# Reshaping an antibody interface with a DUF3221 protein

Target, a DUF3221 domain-containing protein from Eubacteriales: MAYGLINFFNDKNNVTFNAVIVEVKENSILVTPEEGSNELKSADLIVVSIREKTKIIDENKNKLAITDLKENQKVVIYYDGLIAESYPAQILNCHKIKLVS

Starting antibody Fv: VH: DVQLQESGPSLVKPSQTLSLTCSVTGDDIRFFKLSWIRKFPGNRLEYMGFVSLSGGATYNPSLKSRISITRDTSKNQYYLDLNSVTTEDTATYYCANRGPRYWGQGTLVTVSA VL: DIVLTQSPATLSVTPGNSVSLSCRASQSVKKHLHWYQQKSHESPRLLIKYSSLSLSGIPSRFSGSGSGTDFTLSINSVETEDFGMYFCQQVRSYPWTFGGGTKLEIK

In silico complex, binder last:
């Protein structure tokens, strides 16, 4: 259950940030935002839910599965700009994760 | 850049309330998570608690009802109140952000008769 | 509360040599462990987050490793500016706790 909602930007469905994967779970990843992101100001650890609609791609736009993601990889998270205040914080509506090498 | 600075009295008598201020420059605290941490003589660090963006606070159970962490967004400041202090509360007090990566300079508070 | 035991308490080293600092947790914290440096009259500085993640502005001679209960901070080719206190912190289980520190000093 989210404790509160934070909207960081003026475009609700096109917010992105860079992060590093801390853990990969069955239907989510746990990430820490990289320095310079607004998301890091409020949350040092975020669980990002991965749903059937969530696209996972590499830099060449090839489709990946969650099983292709590993700890310490850099990613770009694309989401609706809403972060639920819990610990870890939660992103429930992520539509794309891009693996960055 | 964000800067954090602690201020308040350096000497507090036993049984009184220790009150400190953390002043923030370079960012708006409405979008901040802030922690209070103290360092005792002998280099022991204790995480005291934090306040989230919504203004809700979470405290170390060891401090129970003695501690209160609040903020004033119009002044861009956070506050620490620690009630019923003893000499064992003598420490350097820090406010900190981002994991924490950014720490204030720290302020030494001595609790002594 | 999760107890973190750092060893050794004091480590004397000649500049140019490499060292390893140990942090052992009383129960698993997975990779949720941070390392800090604190020099005299300064505030702590975050060196490594989540066991092994580097931070911009931290010299590459600092590296971290470990998972579960056993963690290591490595400093390759210690420089004179590296002397000071080093603390580990777990962020797996609240309240977050710190180790007792290792003092790195010139031999």
């Amino acid at each position: 259950m989210a404790y509160g909602l934070i909207n960081f930007f003026n475009d609700k469905n096109n917010v992105t940030f860079n992060a590093v994967i801390v853990e990969v779970k069955e239907n989510s990843i746990l990430v820490t935002p990289e320095e310079g992101s607004n998301e890091l100001k409020s949350a040092d650890l975020i669980v990002v839910s991965i749903r059937e609609k969530t696209k996972i791609i590499d830099e060449n736009k090839n489709k990946l599965a969650i099983t292709d993601l590993k700890e310490n990889q850099k990613v770009v998270i694309y989401y609706d700009g809403l972060i639920a205040e819990s610990y870890p914080a939660q992103i429930l509506n992520c539509h794309k994760i891009k693996l960055v090498s | 850049d964000v800067q954090l600075q602690e201020s308040g009295p350096s000497l507090v008598k036993p049984s009184q309330t220790l009150s400190l201020t953390c002043s923030v420059t370079g960012d708006d605290i409405r979008f901040f998570k802030l922690s209070w941490i103290r360092k005792f003589p002998g280099n022991r660090l204790e995480y005291m608690g934090f306040v989230s963006l919504s203004g809700g606070a979470t405290y170390n159970p060891s401090l129970k009802s003695r501690i209160s962490i609040t903020r004033d967004t119009s002044k861009n400041q956070y506050y620490l109140d620690l009630n019923s202090v003893t000499t064992e509360d003598t420490a350097t007090y820090y406010c900190a952000n981002r994991g924490p990566r950014y720490w204030g300079q720290g302020t030494l508070v001595t609790v002594s008769a | 509360d999760i107890v973190l035991t750092q060893s050794p308490a004091t480590l004397s080293v000649t500049p140019g040599n490499s060292v390893s600092l140990s942090c052992r947790a009383s129960q698993s914290v997975k990779k949720h462990l941070h390392w800090y440096q604190q020099k005299s009259h300064e505030s702590p500085r975050l060196l490594i987050k989540y066991s092994s993640l580097s931070l911009s502005g931290i010299p590459s001679r600092f590296s971290g490793s470990g998972s579960g209960t056993d963690f290591t901070l490595s400093i390759n080719s210690v420089e004179t500016e590296d002397f000071g206190m080093y603390f580990c912190q777990q962020v797996r289980s609240y309240p977050w706790t710190f180790g007792g520190g290792t003092k790195l000093e010139i031999k």

Residues are numbered sequentially along each chain, not by an antibody scheme. All structures here are computed, so read every effect on binding as a prediction, not a measurement.

The site combines a hydrophobic patch with charged surroundings. Light-chain Tyr50 and Leu53 cover the patch, which includes target Val20, Val22 and Leu45. Heavy-chain Asp27 forms a salt bridge with target Lys41, on a helix, while heavy-chain Arg101 and light-chain Lys31 pair with target Glu35 and Glu71, respectively. The target loop from Glu85 to Tyr87 meets CDR-H2 and CDR-L3.

Each mutant is built from, and compared with, the best design so far, called the parent.

## The hydrophobic patch and its surroundings

The first mutant combines heavy-chain Asp27→His/Gly99→Lys with light-chain Tyr50→Lys/Ser52→Asn. It ranks far lower than the parent. The complex cannot be modelled reliably, so only the old contacts offer clues. Asp27 supplies the charge opposite target Lys41, and Tyr50 lies against target Val22, Thr32 and Leu45, whereas Gly99 and Ser52 hardly reach the target. Losing a salt bridge and putting lysine over nonpolar surface are both plausible costs.

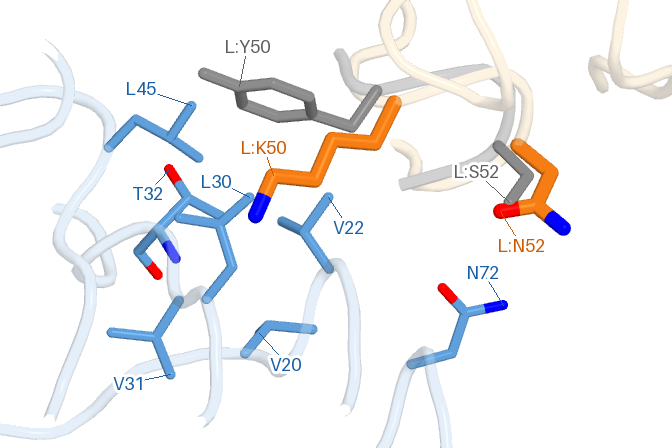
Light-chain Tyr50→Lys/Ser52→Asn is overlaid on the parent's pose, with old side chains in gray, new ones in orange and target residues, including Val22, Thr32, Leu45 and Asn72, in blue. Dashes in these pictures mark polar contacts in a single prediction; the text goes by what most predictions agree on, which may be fewer bonds.

Light-chain His32→Leu, in CDR-L1, is predicted to stabilize the complex. Histidine hydrogen-bonds to target Glu23; leucine gives up that bond and rests against target Leu45. Nearby, light-chain Lys49 trades some contact with target Thr32 and Pro33 for a salt bridge to Asp44. A likely explanation is that covering more of the hydrophobic patch is worth more than a hydrogen bond that competes with water. This mutant becomes the parent.

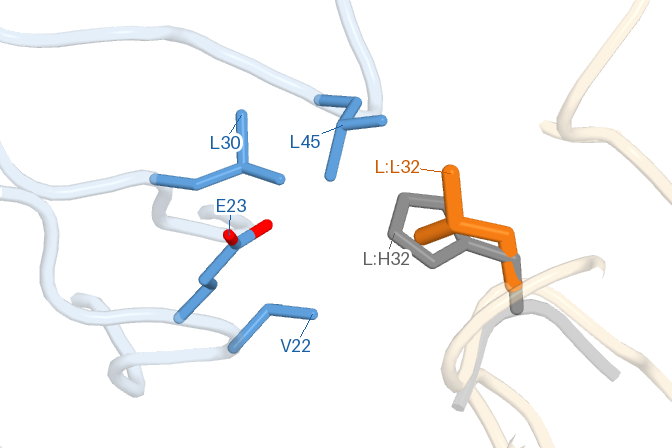
Light-chain His32→Leu is shown with target Val22, Glu23, Leu30 and Leu45.

With light-chain Ser56→Asn, in CDR-L2, the predicted effect is neutral. Both side chains hydrogen-bond to target Glu35, and the extra surface that asparagine lays against it seems to add little. The parent keeps serine.

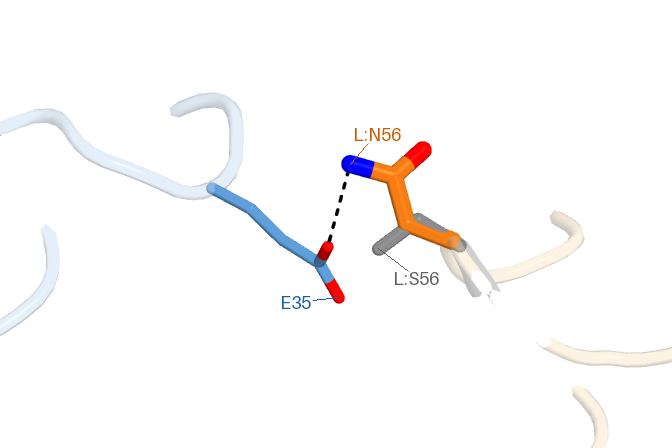
Light-chain Ser56→Asn appears beside target Glu35.

Heavy-chain Asp27→Tyr/Phe31→Thr/Arg98→Asn together with light-chain Leu53→Val makes the modelled interaction weaker. Tyr27 touches target Lys41 but cannot form the salt bridge, Asn98 loses arginine's contact with that lysine, and position 31 stays peripheral. The shorter Val53 still reaches target Val20 but no longer Asn72. The missing charge pair is a reasonable suspect, although this mutant does not isolate it.

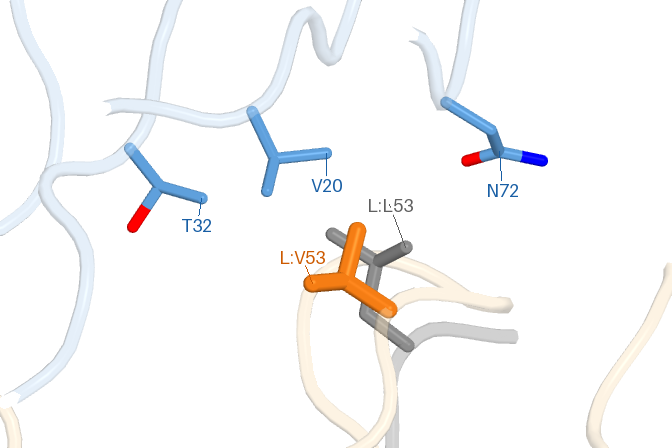
Light-chain Leu53→Val is drawn with target Val20, Thr32 and Asn72.

A mutant carrying heavy-chain Leu53→Val and light-chain Ser52→Ile/Leu53→Ile/Leu55→Lys ranks about level with the parent. Light-chain Ile52 gains contact with target Glu71 and Asn72, Ile53 keeps target Val20 while exchanging Asn72 for Val22, and Lys55 remains at the fringe. Heavy-chain Val53 stays against target Ser42 but loses a backbone hydrogen bond to Glu85. These changes may cancel or may each be small, and none is kept.

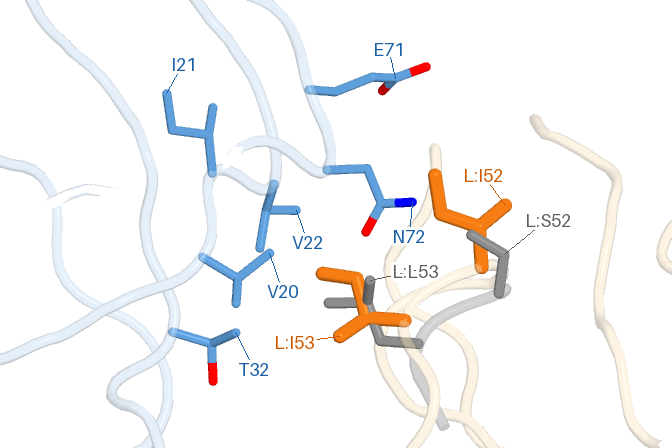
Light-chain Ser52→Ile/Leu53→Ile is shown near target Val20, Val22, Glu71 and Asn72.

For heavy-chain Ser54→Arg with light-chain Lys49→Arg/Tyr50→Glu/Leu53→Ile, the predicted effect is strongly negative. No trustworthy placement on the target emerges. In the parent, Tyr50 covers the hydrophobic patch and hydrogen-bonds to target Asp44, which also pairs with Lys49. Glutamate would remove the ring and bring a negative charge close to that aspartate. This echoes the earlier lysine at position 50 and suggests that charge is unwelcome there, though other mutations accompany it both times.

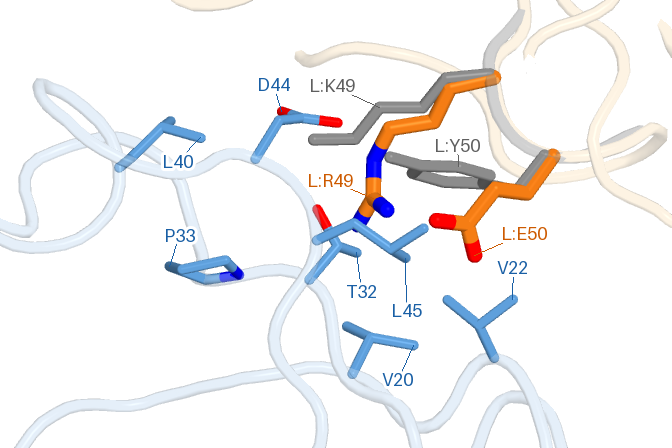
Light-chain Lys49→Arg/Tyr50→Glu is overlaid on the parent's pose near target Val22, Thr32, Asp44 and Leu45.

## The Lys41 helix and the Glu85 loop

Heavy-chain Arg98→Ala, in CDR-H3, leaves the modelled interaction essentially unchanged. Arginine lies against target Lys41, which brings like charges together. Alanine removes the repulsion along with most of the contact, so the effects may offset each other. Arg98 stays.

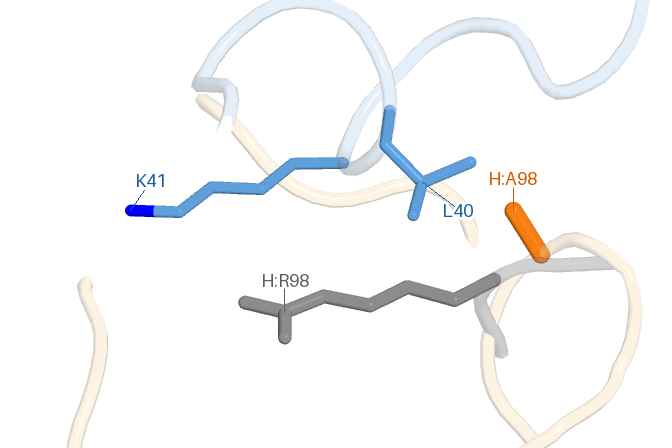
Heavy-chain Arg98→Ala appears with target Leu40 and Lys41.

In CDR-H2, heavy-chain Ser52→Phe ranks higher than the parent. Serine's hydrogen bond to target Glu85 gives way to a ring lying across Glu85 and Ser86. Even a polar loop offers backbone and methylene surface, and a broad aromatic face probably uses it better than a small hydroxyl does. Contacts also shift elsewhere: heavy-chain Lys33 regains a backbone hydrogen bond with target Lys41, while light-chain Lys49 loses its bonds to target Thr32 and Asp44. Phe52 joins light-chain Leu32 in the new parent.

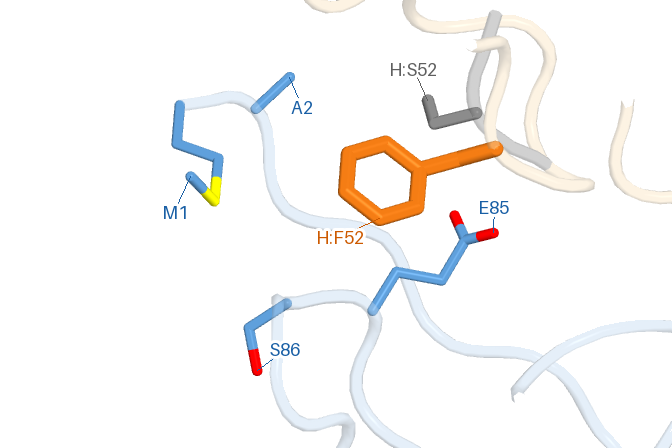
Heavy-chain Ser52→Phe is shown with target Met1, Ala2, Glu85 and Ser86.

Light-chain Trp96→Phe, in CDR-L3, has no clear predicted effect. Either ring sits against target Tyr87, which suggests that the smaller aromatic is enough for this contact. Tryptophan is retained.

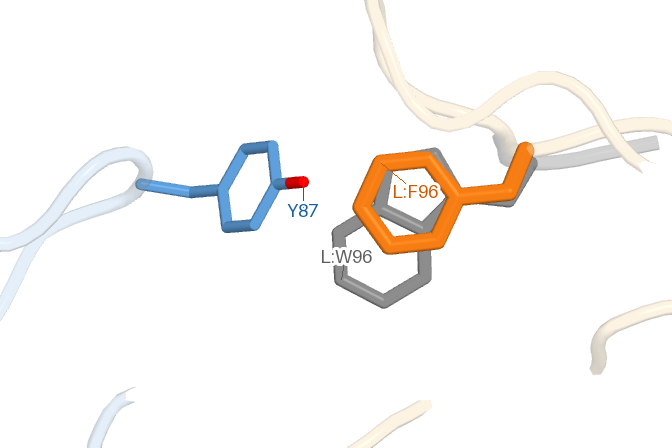
Light-chain Trp96→Phe is drawn beside target Tyr87.

The ranking hardly moves with heavy-chain Phe32→Tyr, in CDR-H1. Phenylalanine only grazes target Lys41, whereas tyrosine settles against it. Closer contact with a flexible lysine apparently counts for little by itself, and the parent stands.

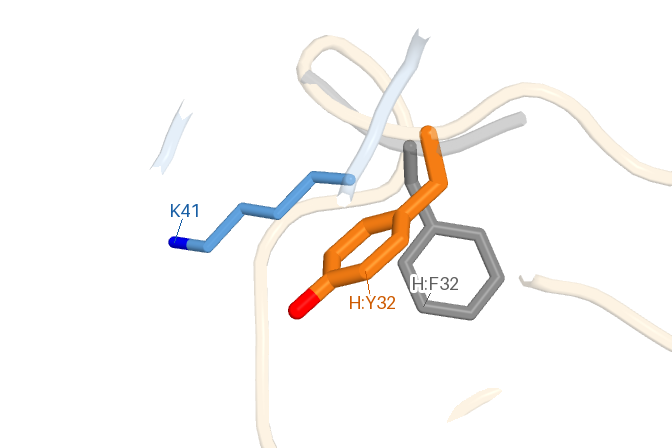
Heavy-chain Phe32→Tyr appears next to target Lys41.

One residue earlier, heavy-chain Phe31→Tyr also ranks alongside the parent. Phenylalanine is at the limit of contact with target Lys41, and tyrosine merely skims Lys41 and Ser42. The added hydroxyl finds no steady target partner, and the mutant is set aside.

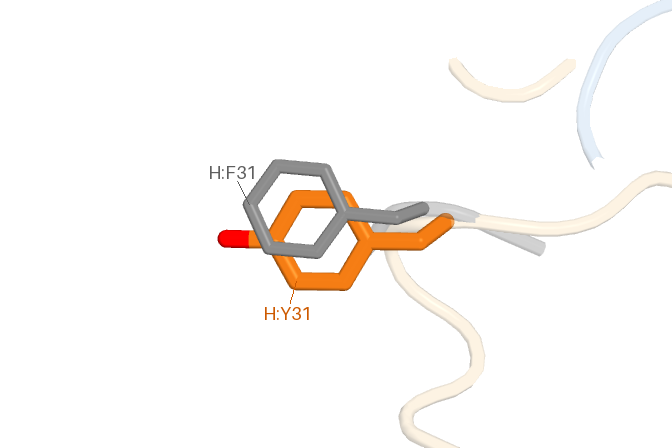
Heavy-chain Phe31→Tyr is shown with no target residue near enough to draw.

Heavy-chain Arg98→Gln is predicted neither to stabilize nor to destabilize the complex. Arginine, now against target Leu40 and Lys41, is replaced by a side chain that touches and hydrogen-bonds to target Asp44. Given the similar outcome with alanine, this position seems tolerant, and a new hydrogen bond need not bring a net gain. Arginine again remains.

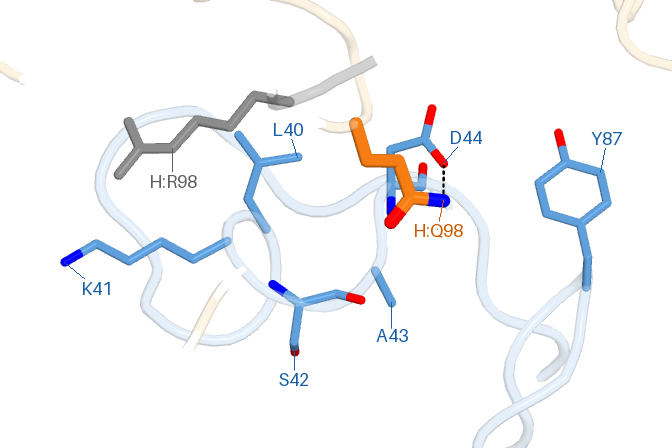
Heavy-chain Arg98→Gln is drawn with target Leu40 through Asp44, and Tyr87.

For heavy-chain Phe31→Glu, the predicted effect is negligible. An acid near target Lys41 could in principle form a salt bridge, but the modelled glutamate stays as marginal as the ring it replaces. Opposite charges presumably need suitable geometry as well as proximity. The mutation is not adopted.

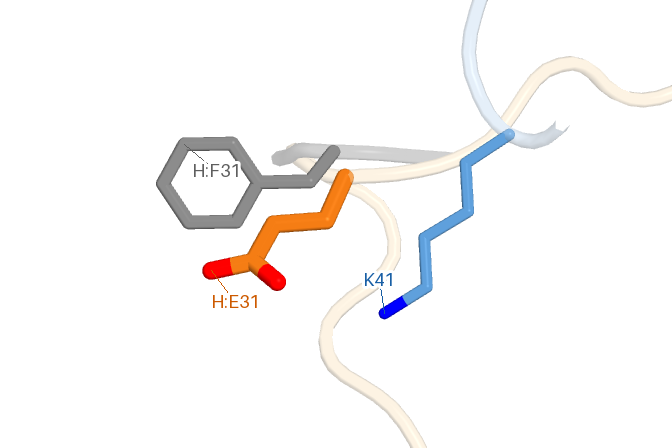
Heavy-chain Phe31→Glu is shown with target Lys41.

Heavy-chain Asp27→Met, in the same loop, is predicted to destabilize the complex. The salt bridge to target Lys41 disappears, and methionine makes no lasting contact in its place. As a single mutation, this is the clearest evidence that the charge pair matters, and it agrees with the lower ranking of the mutants carrying histidine or tyrosine here.

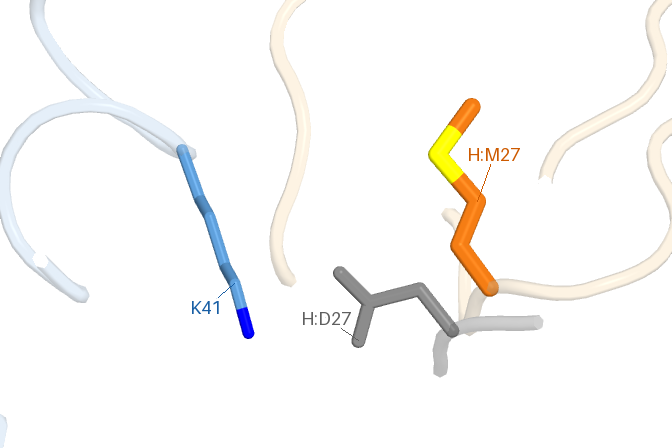
Heavy-chain Asp27→Met appears with target Lys41.

## Heavy-chain and light-chain loops around the rim

Combining heavy-chain Phe31→Gln/Phe52→Tyr with light-chain Ser56→Tyr/Val91→Tyr makes the modelled interaction much weaker. The heavy-chain contacts change little: Gln31 is peripheral, and Tyr52 still covers target Glu85 and Ser86. On the light chain, Tyr56 loses serine's hydrogen bond to target Glu35, and Tyr91 leans on target Tyr87 without the backbone hydrogen bond that valine makes. Lost bonds and added bulk may contribute, but no single mutation can be blamed. The parent is unchanged.

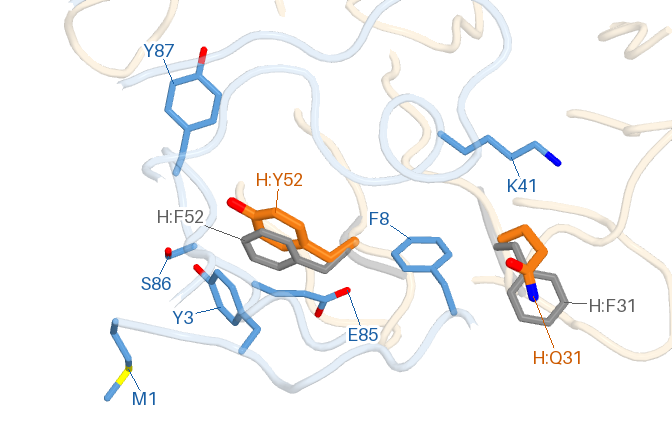
Heavy-chain Phe31→Gln/Phe52→Tyr is shown among target residues including Tyr3, Lys41, Glu85 and Ser86.

Combining heavy-chain Phe31→Tyr/Phe32→Tyr/Leu53→Ala with light-chain Lys30→Ser has a positive predicted effect. Tyr32 rests against target Lys41, while Tyr31 stays at the edge. Ala53 gives up target Ser42 but keeps the contact with Ile6 and the backbone hydrogen bond to Glu85. Ser30 loses lysine's salt bridge to target Glu23. Elsewhere, heavy-chain Gly99 and Tyr102 gain hydrogen bonds to target Asp44 and Glu35, respectively, as light-chain Tyr50 and Ser56 lose bonds to those residues.

Neither tyrosine improves the ranking alone, so the gain may come from the smaller side chains letting the loops resettle, or from the combination. The contacts do not decide the matter. All four mutations are carried forward.

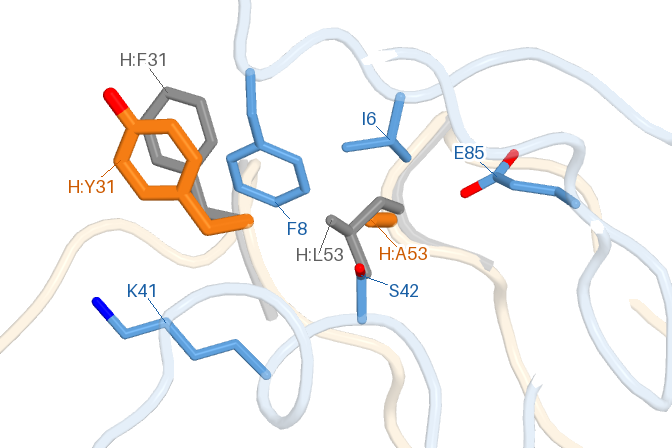
Heavy-chain Phe31→Tyr/Leu53→Ala is drawn with target Ile6, Phe8, Lys41, Ser42 and Glu85.

## The whole interface

The best design overall is this last mutant: VH: DVQLQESGPSLVKPSQTLSLTCSVTGDDIRYYKLSWIRKFPGNRLEYMGFVFASGGATYNPSLKSRISITRDTSKNQYYLDLNSVTTEDTATYYCANRGPRYWGQGTLVTVSA VL: DIVLTQSPATLSVTPGNSVSLSCRASQSVSKLLHWYQQKSHESPRLLIKYSSLSLSGIPSRFSGSGSGTDFTLSINSVETEDFGMYFCQQVRSYPWTFGGGTKLEIK

It carries heavy-chain Phe31→Tyr/Phe32→Tyr/Ser52→Phe/Leu53→Ala and light-chain Lys30→Ser/His32→Leu. It ranks far higher than the starting antibody, and its interface is predicted with confidence.

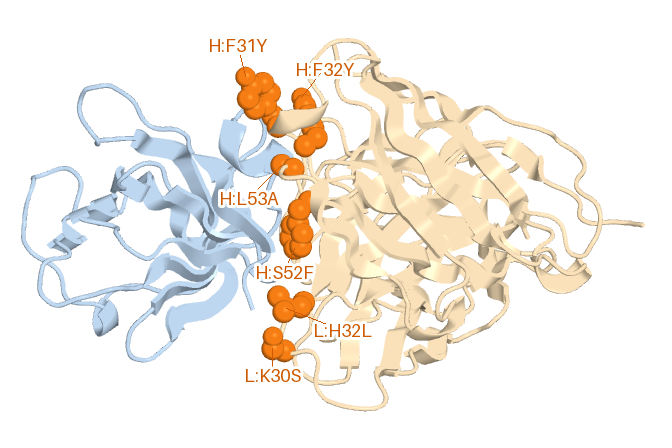
The final complex shows the target in pale blue and the antibody in pale orange, with side chains that differ from the start as orange spheres.

The predictions favor nonpolar cover for target Val20, Val22 and Leu45, supplied on the light chain by leucine at 32, tyrosine at 50 and a leucine-sized side chain at 53. On the target's Glu85 to Tyr87 loop they favor rings: phenylalanine at heavy-chain 52, and tryptophan or phenylalanine at light-chain 96. Heavy-chain 27 is best left as aspartate opposite target Lys41. The salt bridges from heavy-chain Arg101 to target Glu35 and from light-chain Lys31 to target Glu71 are also present in the final design, though no mutant tests them.

Heavy-chain 31 and 98 tolerate varied side chains, and heavy-chain 53 can be small in the final combination. The clearest thing to avoid is removing the acid at heavy-chain 27. On the less direct evidence of combined mutations, the predictions also disfavor a charge at light-chain 50 and bulky rings introduced together at light-chain 56 and 91.